Target, a bacterial glutaredoxin domain-containing protein: MTLDWIYHRNGCVTCARAQDFLTRKKVKAATVVDAKKTRIGPDEAVAMARKFDEIYASKGTKLVHLNLKKENVDDDELKKLIIGPSGNLRAPTLQVGKVLLVGFNEESYSKILK

Starting minibinder: DEELKELMKNPGFRREVRRRFVKALRENGQEAAAAEVEQGPITPDIMEQMLEFADENREEFLAIANR

Structure prediction before any mutation:
């Protein structure tokens, strides 16, 4: 299986967990972006997220699932889920068809990256 | 996030985040990154990584801060 796009950073514990999952499932990425060299700020990150039907945003043990076609989610709410404390898009972030995966969660990855 | 950014100004809190971040990096097999964080100066890039790590573990670190 090949996912469309991954935003990844070295020195990130969550990114390493995601990479271990991708390696175990033999999932490859068509495009890989280095988050250290390419910064995606809040407005650009929101514009990206709006292109997707669904978002799974994970932090720690918490998972938030949004359906952007059925829910009215404003930009500030999206930013709280997808923007990190540095003011940039969180890593890892994966684009898989019409689904955006932000952060790492074993359940959401297993569901979307079968 | 203003709450974690404010806490990171405290040297004691910063040391605890650093220690736990190094431990997590080693448990994931990220030895080169762990050594850089542990032995080198806290550069702006390392501070950013520590803040991101603290944010990913927010509940744990807020509990520590309330001690």
């Amino acid at each position: 299986m090949t996912l469309d796009w991954i935003y990844h950073r070295n020195g990130c514990v969550t990114c390493a967990r995601a990479q271990d999952f991708l390696t175990r499932k033999k999932v490859k990425a068509a495009t890989v972006v280095d988050a250290k060299k390419t910064r995606i700020g809040p407005d650009e990150a929101v514009a990206m997220a709006r292109k997707f039907d669904e978002i799974y945003a994970s932090k720690g043990t918490k998972l938030v699932h949004l359906n952007l076609k059925k829910e009215n989610v404003d930009d500030d709410e999206l930013k709280k889920l997808i923007i990190g404390p540095s003011g940039n898009l969180r890593a890892p972030t994966l684009q898989v068809g019409k689904v955006l995966l932000v952060g790492f969660n074993e359940e959401s990855y297993s569901k979307i990256l079968k | 996030d203003e709450e974690l950014k404010e806490l990171m100004k405290n040297p004691g809190f910063r040391r605890e985040v650093r220690r736990r971040f190094v431990k997590a990096l080693r448990e994931n097999g990220q030895e080169a990154a762990a050594a850089e964080v542990e032995q080198g100066p806290i550069t702006p890039d390392i501070m950013e990584q520590m803040l991101e790590f603290a944010d990913e573990n927010r509940e744990e670190f807020l509990a520590i801060a309330n001690r």

All structures and binding effects described here are computed predictions, not measurements.

## Variant 1: E2D

How does E2D look for binding?

Prediction: Promising; binding improves. In the binder's first helix, Glu2 has no steady contact, whereas the shorter Asp2 grazes target Pro85. Farther away, binder Glu56 gains contact with target Lys59 and a hydrogen bond to the Gly60 backbone, so the benefit may be indirect. This variant becomes the incumbent, the design to beat.

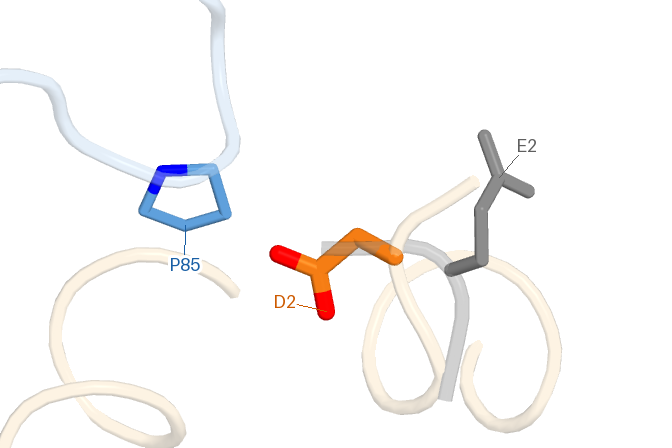
E2D near target Pro85, with the old side chain gray, the new one orange and target residues blue. In every panel, a dashed line is a polar contact in that particular model; the text counts only contacts that most of the models share.

## Variant 2: D45E

Will the target be bound less tightly after D45E?

Prediction: No, more tightly. In the binder's fourth helix, Glu45 packs against target Lys36 and forms a salt bridge with it, just as Asp45 does. Binder Ala24 gains contact with target Val13, while Glu56 loses its new contacts. Extra reach may suit the flexible lysine, but the contacts give no clear explanation. The change is kept.

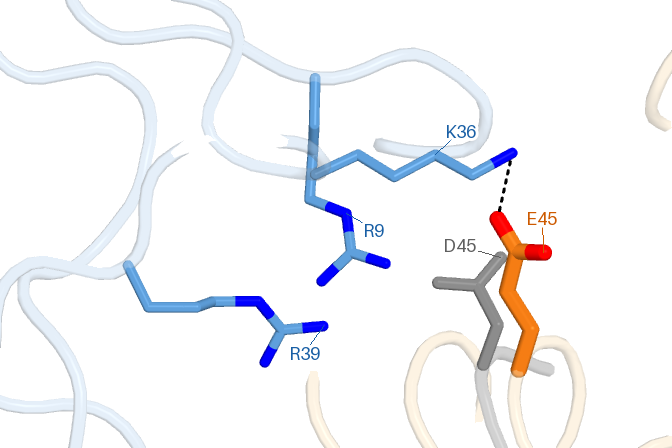
D45E with target Arg9, Lys36 and Arg39.

## Variant 3: Q49N

What does Q49N do to binding?

Prediction: It boosts binding. Gln49, in the binder's fourth helix, rests against target Gly11; Asn49 instead hydrogen-bonds to the backbone of target Asn10. The shorter amide seems better placed for this loop. Binder Glu56 also recovers its contacts with target Lys59 and Gly60. Q49N joins the incumbent.

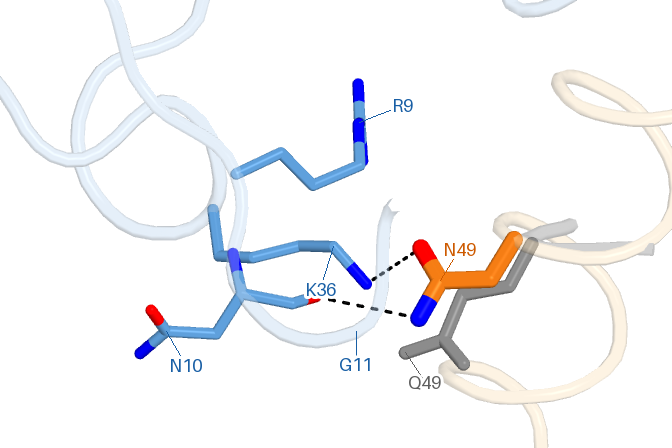
Q49N with target Arg9, Asn10, Gly11 and Lys36.

## Variant 4: Q30E

Suppose someone swaps in Q30E. Is that an upgrade for binding?

Prediction: No, more of a wash. This binder loop position packs against target Ala16 as either glutamine or glutamate. The two are similar in shape, and alanine offers the added charge no partner. The incumbent stays.

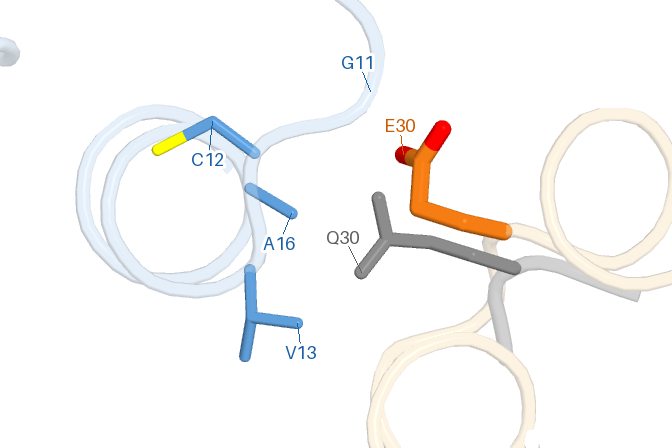
Q30E with target Gly11, Cys12, Val13 and Ala16.

## Variant 5: D2W+A24V

What is the outlook for binding with D2W+A24V?

Prediction: Poor; binding deteriorates. In the binder's second helix, Val24 packs against target Val13, which Ala24 only brushes in the incumbent. However, bulky Trp2 makes no steady contact where Asp2 lies against target Pro85, and binder Glu52 loses its hydrogen bond to the target's Ser86 backbone. The effects of the two changes cannot be separated, and neither is kept.

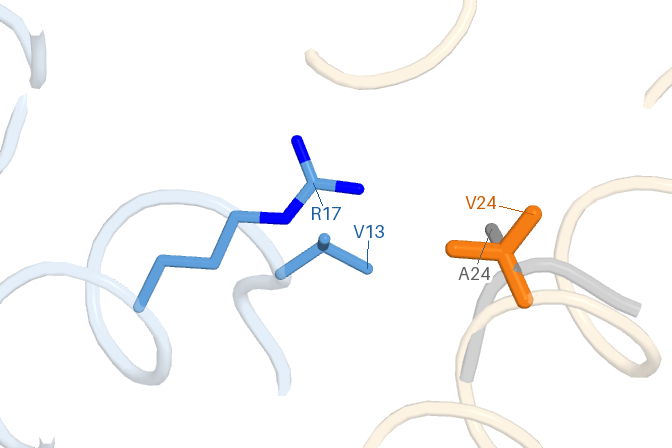
A24V with target Val13 and Arg17.

## Variant 6: L25I+N49E

Does L25I+N49E loosen the hold on the target?

Prediction: Yes, greatly. In the incumbent, binder Leu25 packs against target Val13 and Asn49 bonds to the target's Asn10 backbone. The variant has no reliable bound arrangement, so its contacts cannot be read. Isoleucine branches closer to the backbone and glutamate lacks asparagine's hydrogen-bond donor; either could matter. Both are dropped.

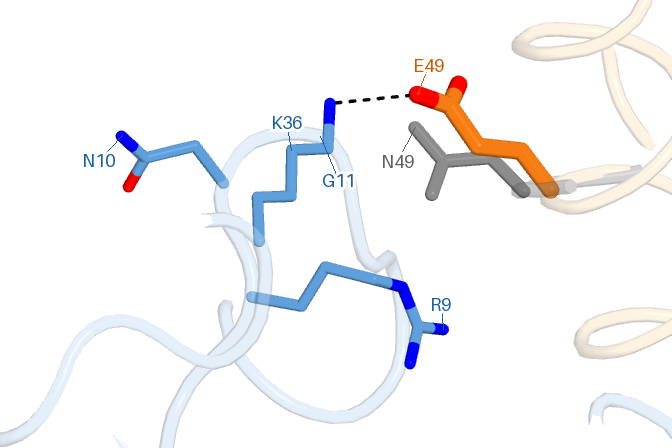
N49E with target Arg9, Asn10, Gly11 and Lys36.

## Variant 7: D55Y

Briefly, how does D55Y change binding?

Prediction: It erodes binding severely. Asp55, in the binder's fourth helix, packs against target Lys59 and Pro85 and forms a salt bridge with the lysine. Tyr55 keeps only the proline contact, and binder Asn49 and Glu52 lose hydrogen bonds to the target backbone. A neutral ring apparently cannot replace the charge pair. Asp55 stays.

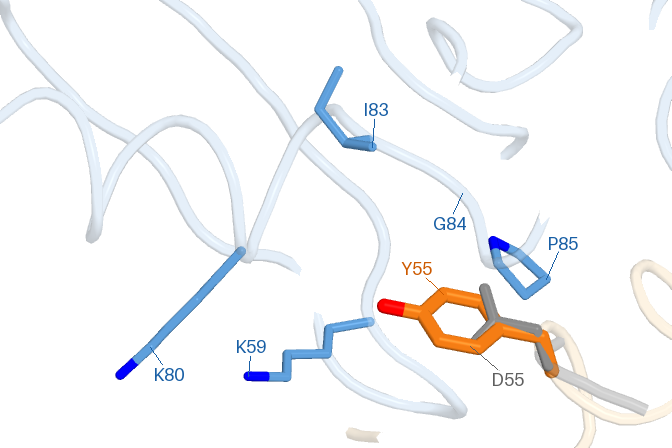
D55Y with target Lys59, Lys80, Ile83, Gly84 and Pro85.

## Variant 8: L25A

Would swapping in L25A be an upgrade?

Prediction: No, a large downgrade. Leu25 reaches from the binder's second helix to target Val13, and with alanine there, no dependable binding position emerges. This single change suggests that leucine's hydrophobic bulk supports the interface, the binder's own fold, or both. Leu25 stays.

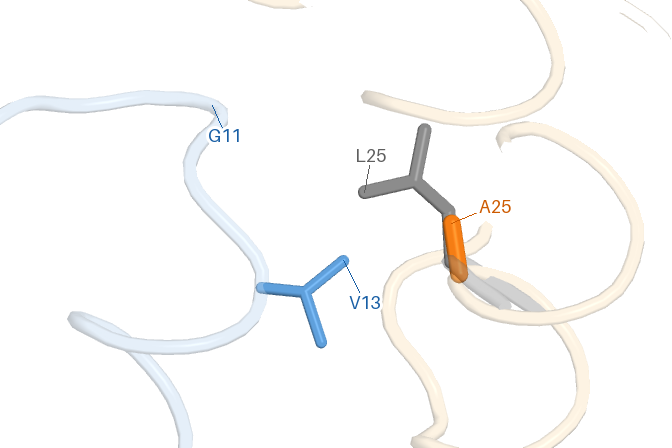
L25A, laid onto the earlier design's pose, with target Gly11 and Val13.

## Variant 9: E56L

How does binding fare with E56L?

Prediction: Very poorly; it falls sharply. Glu56, in the binder's fourth helix, packs against target Lys59, hydrogen-bonds to the Gly60 backbone and forms a salt bridge with Arg90. Leu56 retains only the packing, and binder Glu52 loses its hydrogen bonds to target Ser86. Losing the carboxylate is the likely cause. The incumbent stands.

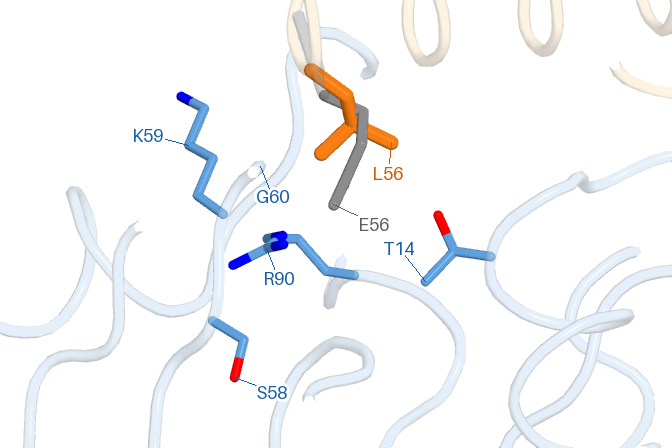
E56L with target Thr14, Ser58, Lys59, Gly60 and Arg90.

## Variant 10: E56D

Will the target be held less tightly after E56D?

Prediction: Yes, less tightly. Binder Asp56 preserves the salt bridge to target Arg90 and gains a hydrogen bond to Thr14. It no longer packs against Lys59, though, and bonds to Gly60 through its own backbone. The predicted loss is smaller than with leucine, suggesting that charge matters most and length also counts. Glu56 stays.

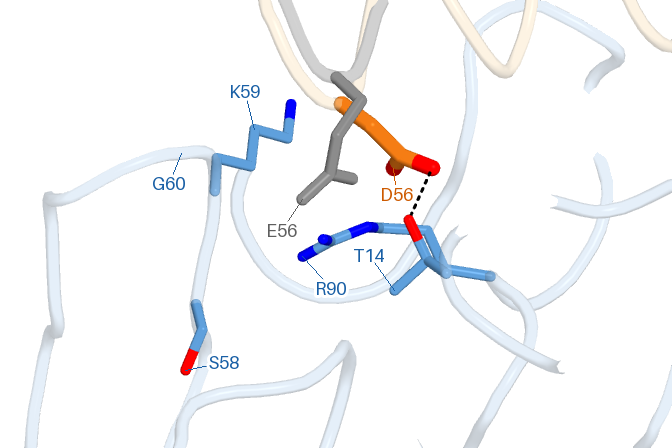
E56D with target Thr14, Ser58, Lys59, Gly60 and Arg90.

## Variant 11: E48L+F53M

In short, what does E48L+F53M do to binding?

Prediction: It weakens binding greatly. Both changes lie in the binder's fourth helix. Leu48 still packs against target Ser86 but cannot make Glu48's salt bridge to Arg39, and Met53 loses Phe53's light touch on target Val13. Binder Asn49 and Glu52 also lose hydrogen bonds to the target. The missing charge is a plausible cause, but is not tested alone. Neither change is kept.

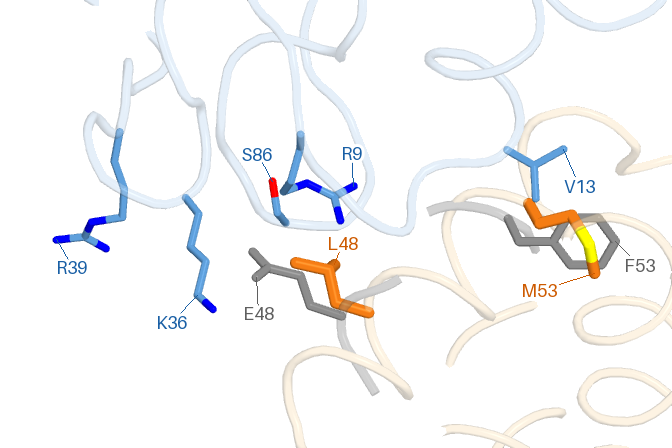
E48L+F53M with target Arg9, Val13, Lys36, Arg39 and Ser86.

## Variant 12: F21L+F53L

Suppose F21L+F53L is swapped in. Is that an upgrade?

Prediction: Yes, an upgrade. In the binder's second helix, Phe21 packs against target Val13, whereas Leu21 only skims Val13 and Gly11. Position 53 grazes Val13 before and after. Binder Asp1, Leu25 and Glu48 gain packing against target Pro85, Gly11 and Arg9, respectively, although Glu52 loses its bonds to Ser86. Smaller hydrophobic side chains may let the binder settle better, but neither change can be credited alone. Both enter the incumbent.

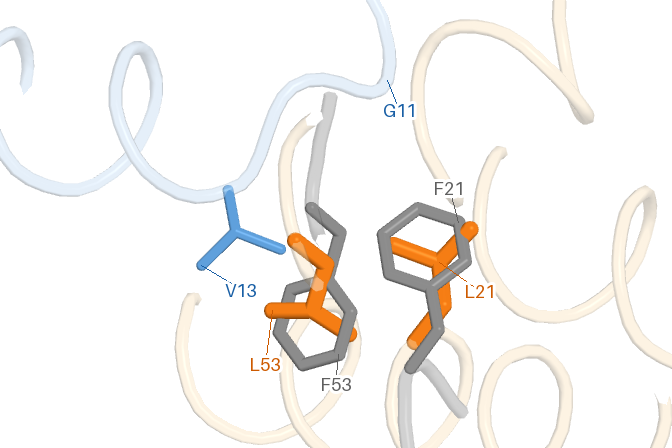
F21L+F53L with target Gly11 and Val13.

## Variant 13: D55T

How does D55T look for binding?

Prediction: Very poor; binding deteriorates markedly. Binder Thr55 lacks Asp55's salt bridge and packing with target Lys59, and just brushes Pro85. Neighboring Glu56 also loses its hold on target Lys59 and Gly60. Since small threonine and large tyrosine both fare badly, the negative charge appears to be what counts. Asp55 stays.

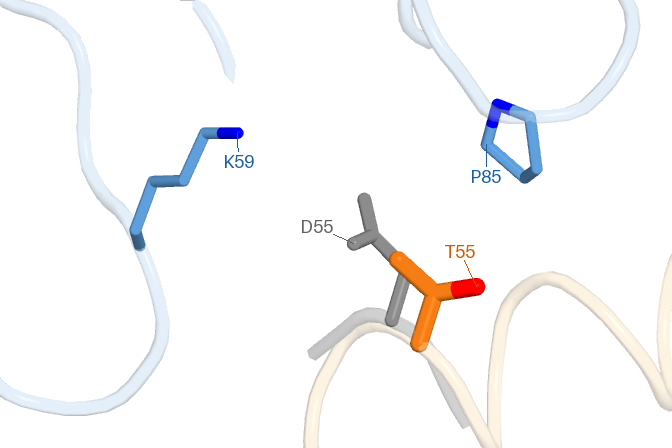
D55T with target Lys59 and Pro85.

## Variant 14: E56L

Is the target bound less tightly when E56L is made in the current incumbent?

Prediction: Yes, far less tightly. Binder Leu56 again packs against target Lys59 but loses the links to Gly60 and Arg90. New packing of binder Glu45 and Asn49 against target Arg9 evidently does not compensate. The change is dropped.

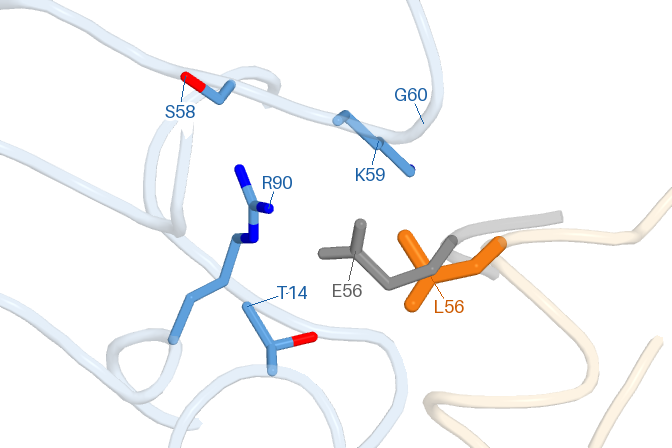
E56L with target Thr14, Ser58, Lys59, Gly60 and Arg90.

## Variant 15: D1W

Put briefly, how does D1W affect binding?

Prediction: It erodes binding heavily. Asp1, at the binder's N-terminal tip, lies against target Pro85, while Trp1 finds no steady contact. Aromatic rings often stack on proline, but this one does not. So small a contact difference hardly explains the size of the predicted drop. Asp1 stays.

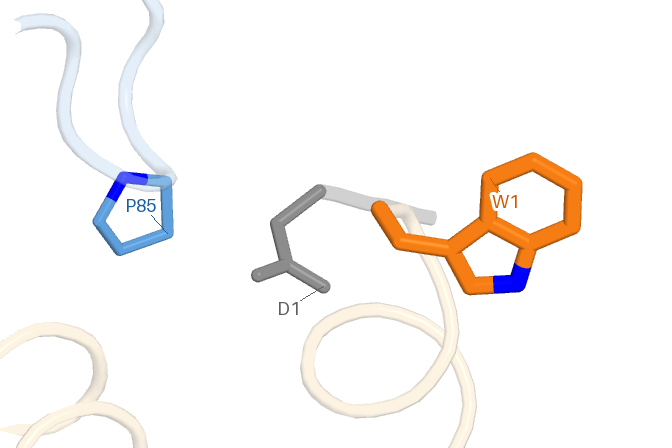
D1W near target Pro85.

## Variant 16: E56R

Would E56R be a step up for binding?

Prediction: No, a steep step down. Binder Arg56 hydrogen-bonds to target Thr14 and packs against Gly60, but gives up Glu56's salt bridge to Arg90, its packing on Lys59 and its bond to the Gly60 backbone. A positive charge is probably unwelcome beside the target's lysine and arginine. The incumbent remains.

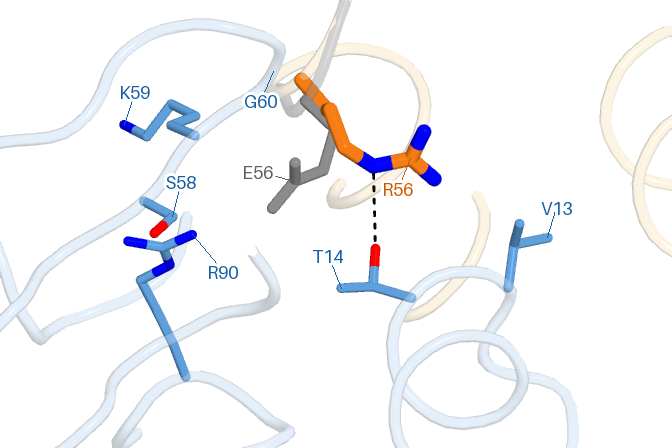
E56R with target Val13, Thr14, Ser58, Lys59, Gly60 and Arg90.

## What this target wants

The best design is variant 12, carrying E2D+F21L+D45E+Q49N+F53L. It has a confidently modelled interface and is predicted to bind far better than the starting design.

Final sequence: DDELKELMKNPGFRREVRRRLVKALRENGQEAAAAEVEQGPITPEIMENMLELADENREEFLAIANR

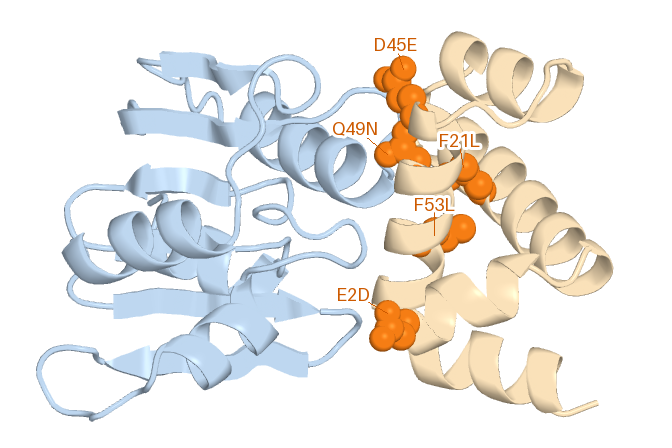
The final complex, with the target pale blue, the binder pale orange and side chains that differ from the start as orange spheres.

The predictions favor acidic side chains along the binder's fourth helix, facing the target's positive charges: Glu45 with Lys36, Glu48 with Arg9 and Arg39, Asp55 with Lys59, and Glu56 with Arg90. The evidence is strongest at 55 and 56, and glutamate beats aspartate at both 45 and 56. At 49, they favor asparagine's short amide, which bonds to the target's Arg9 and the backbone of Asn10 and Gly11.

Around target Val13, they favor moderate hydrophobic bulk: binder Leu25 beside Ala24, with leucines at 21 and 53, tested only as a pair. Binder Asp1, Leu51 and Asp55 pack against target Pro85, and Asp2 is preferred to glutamate. Position 30, against target Ala16, accepts glutamine or glutamate.

The predictions argue against removing the charge at binder position 55 or 56, reversing it at 56, shrinking Leu25 to alanine, or placing tryptophan at position 1.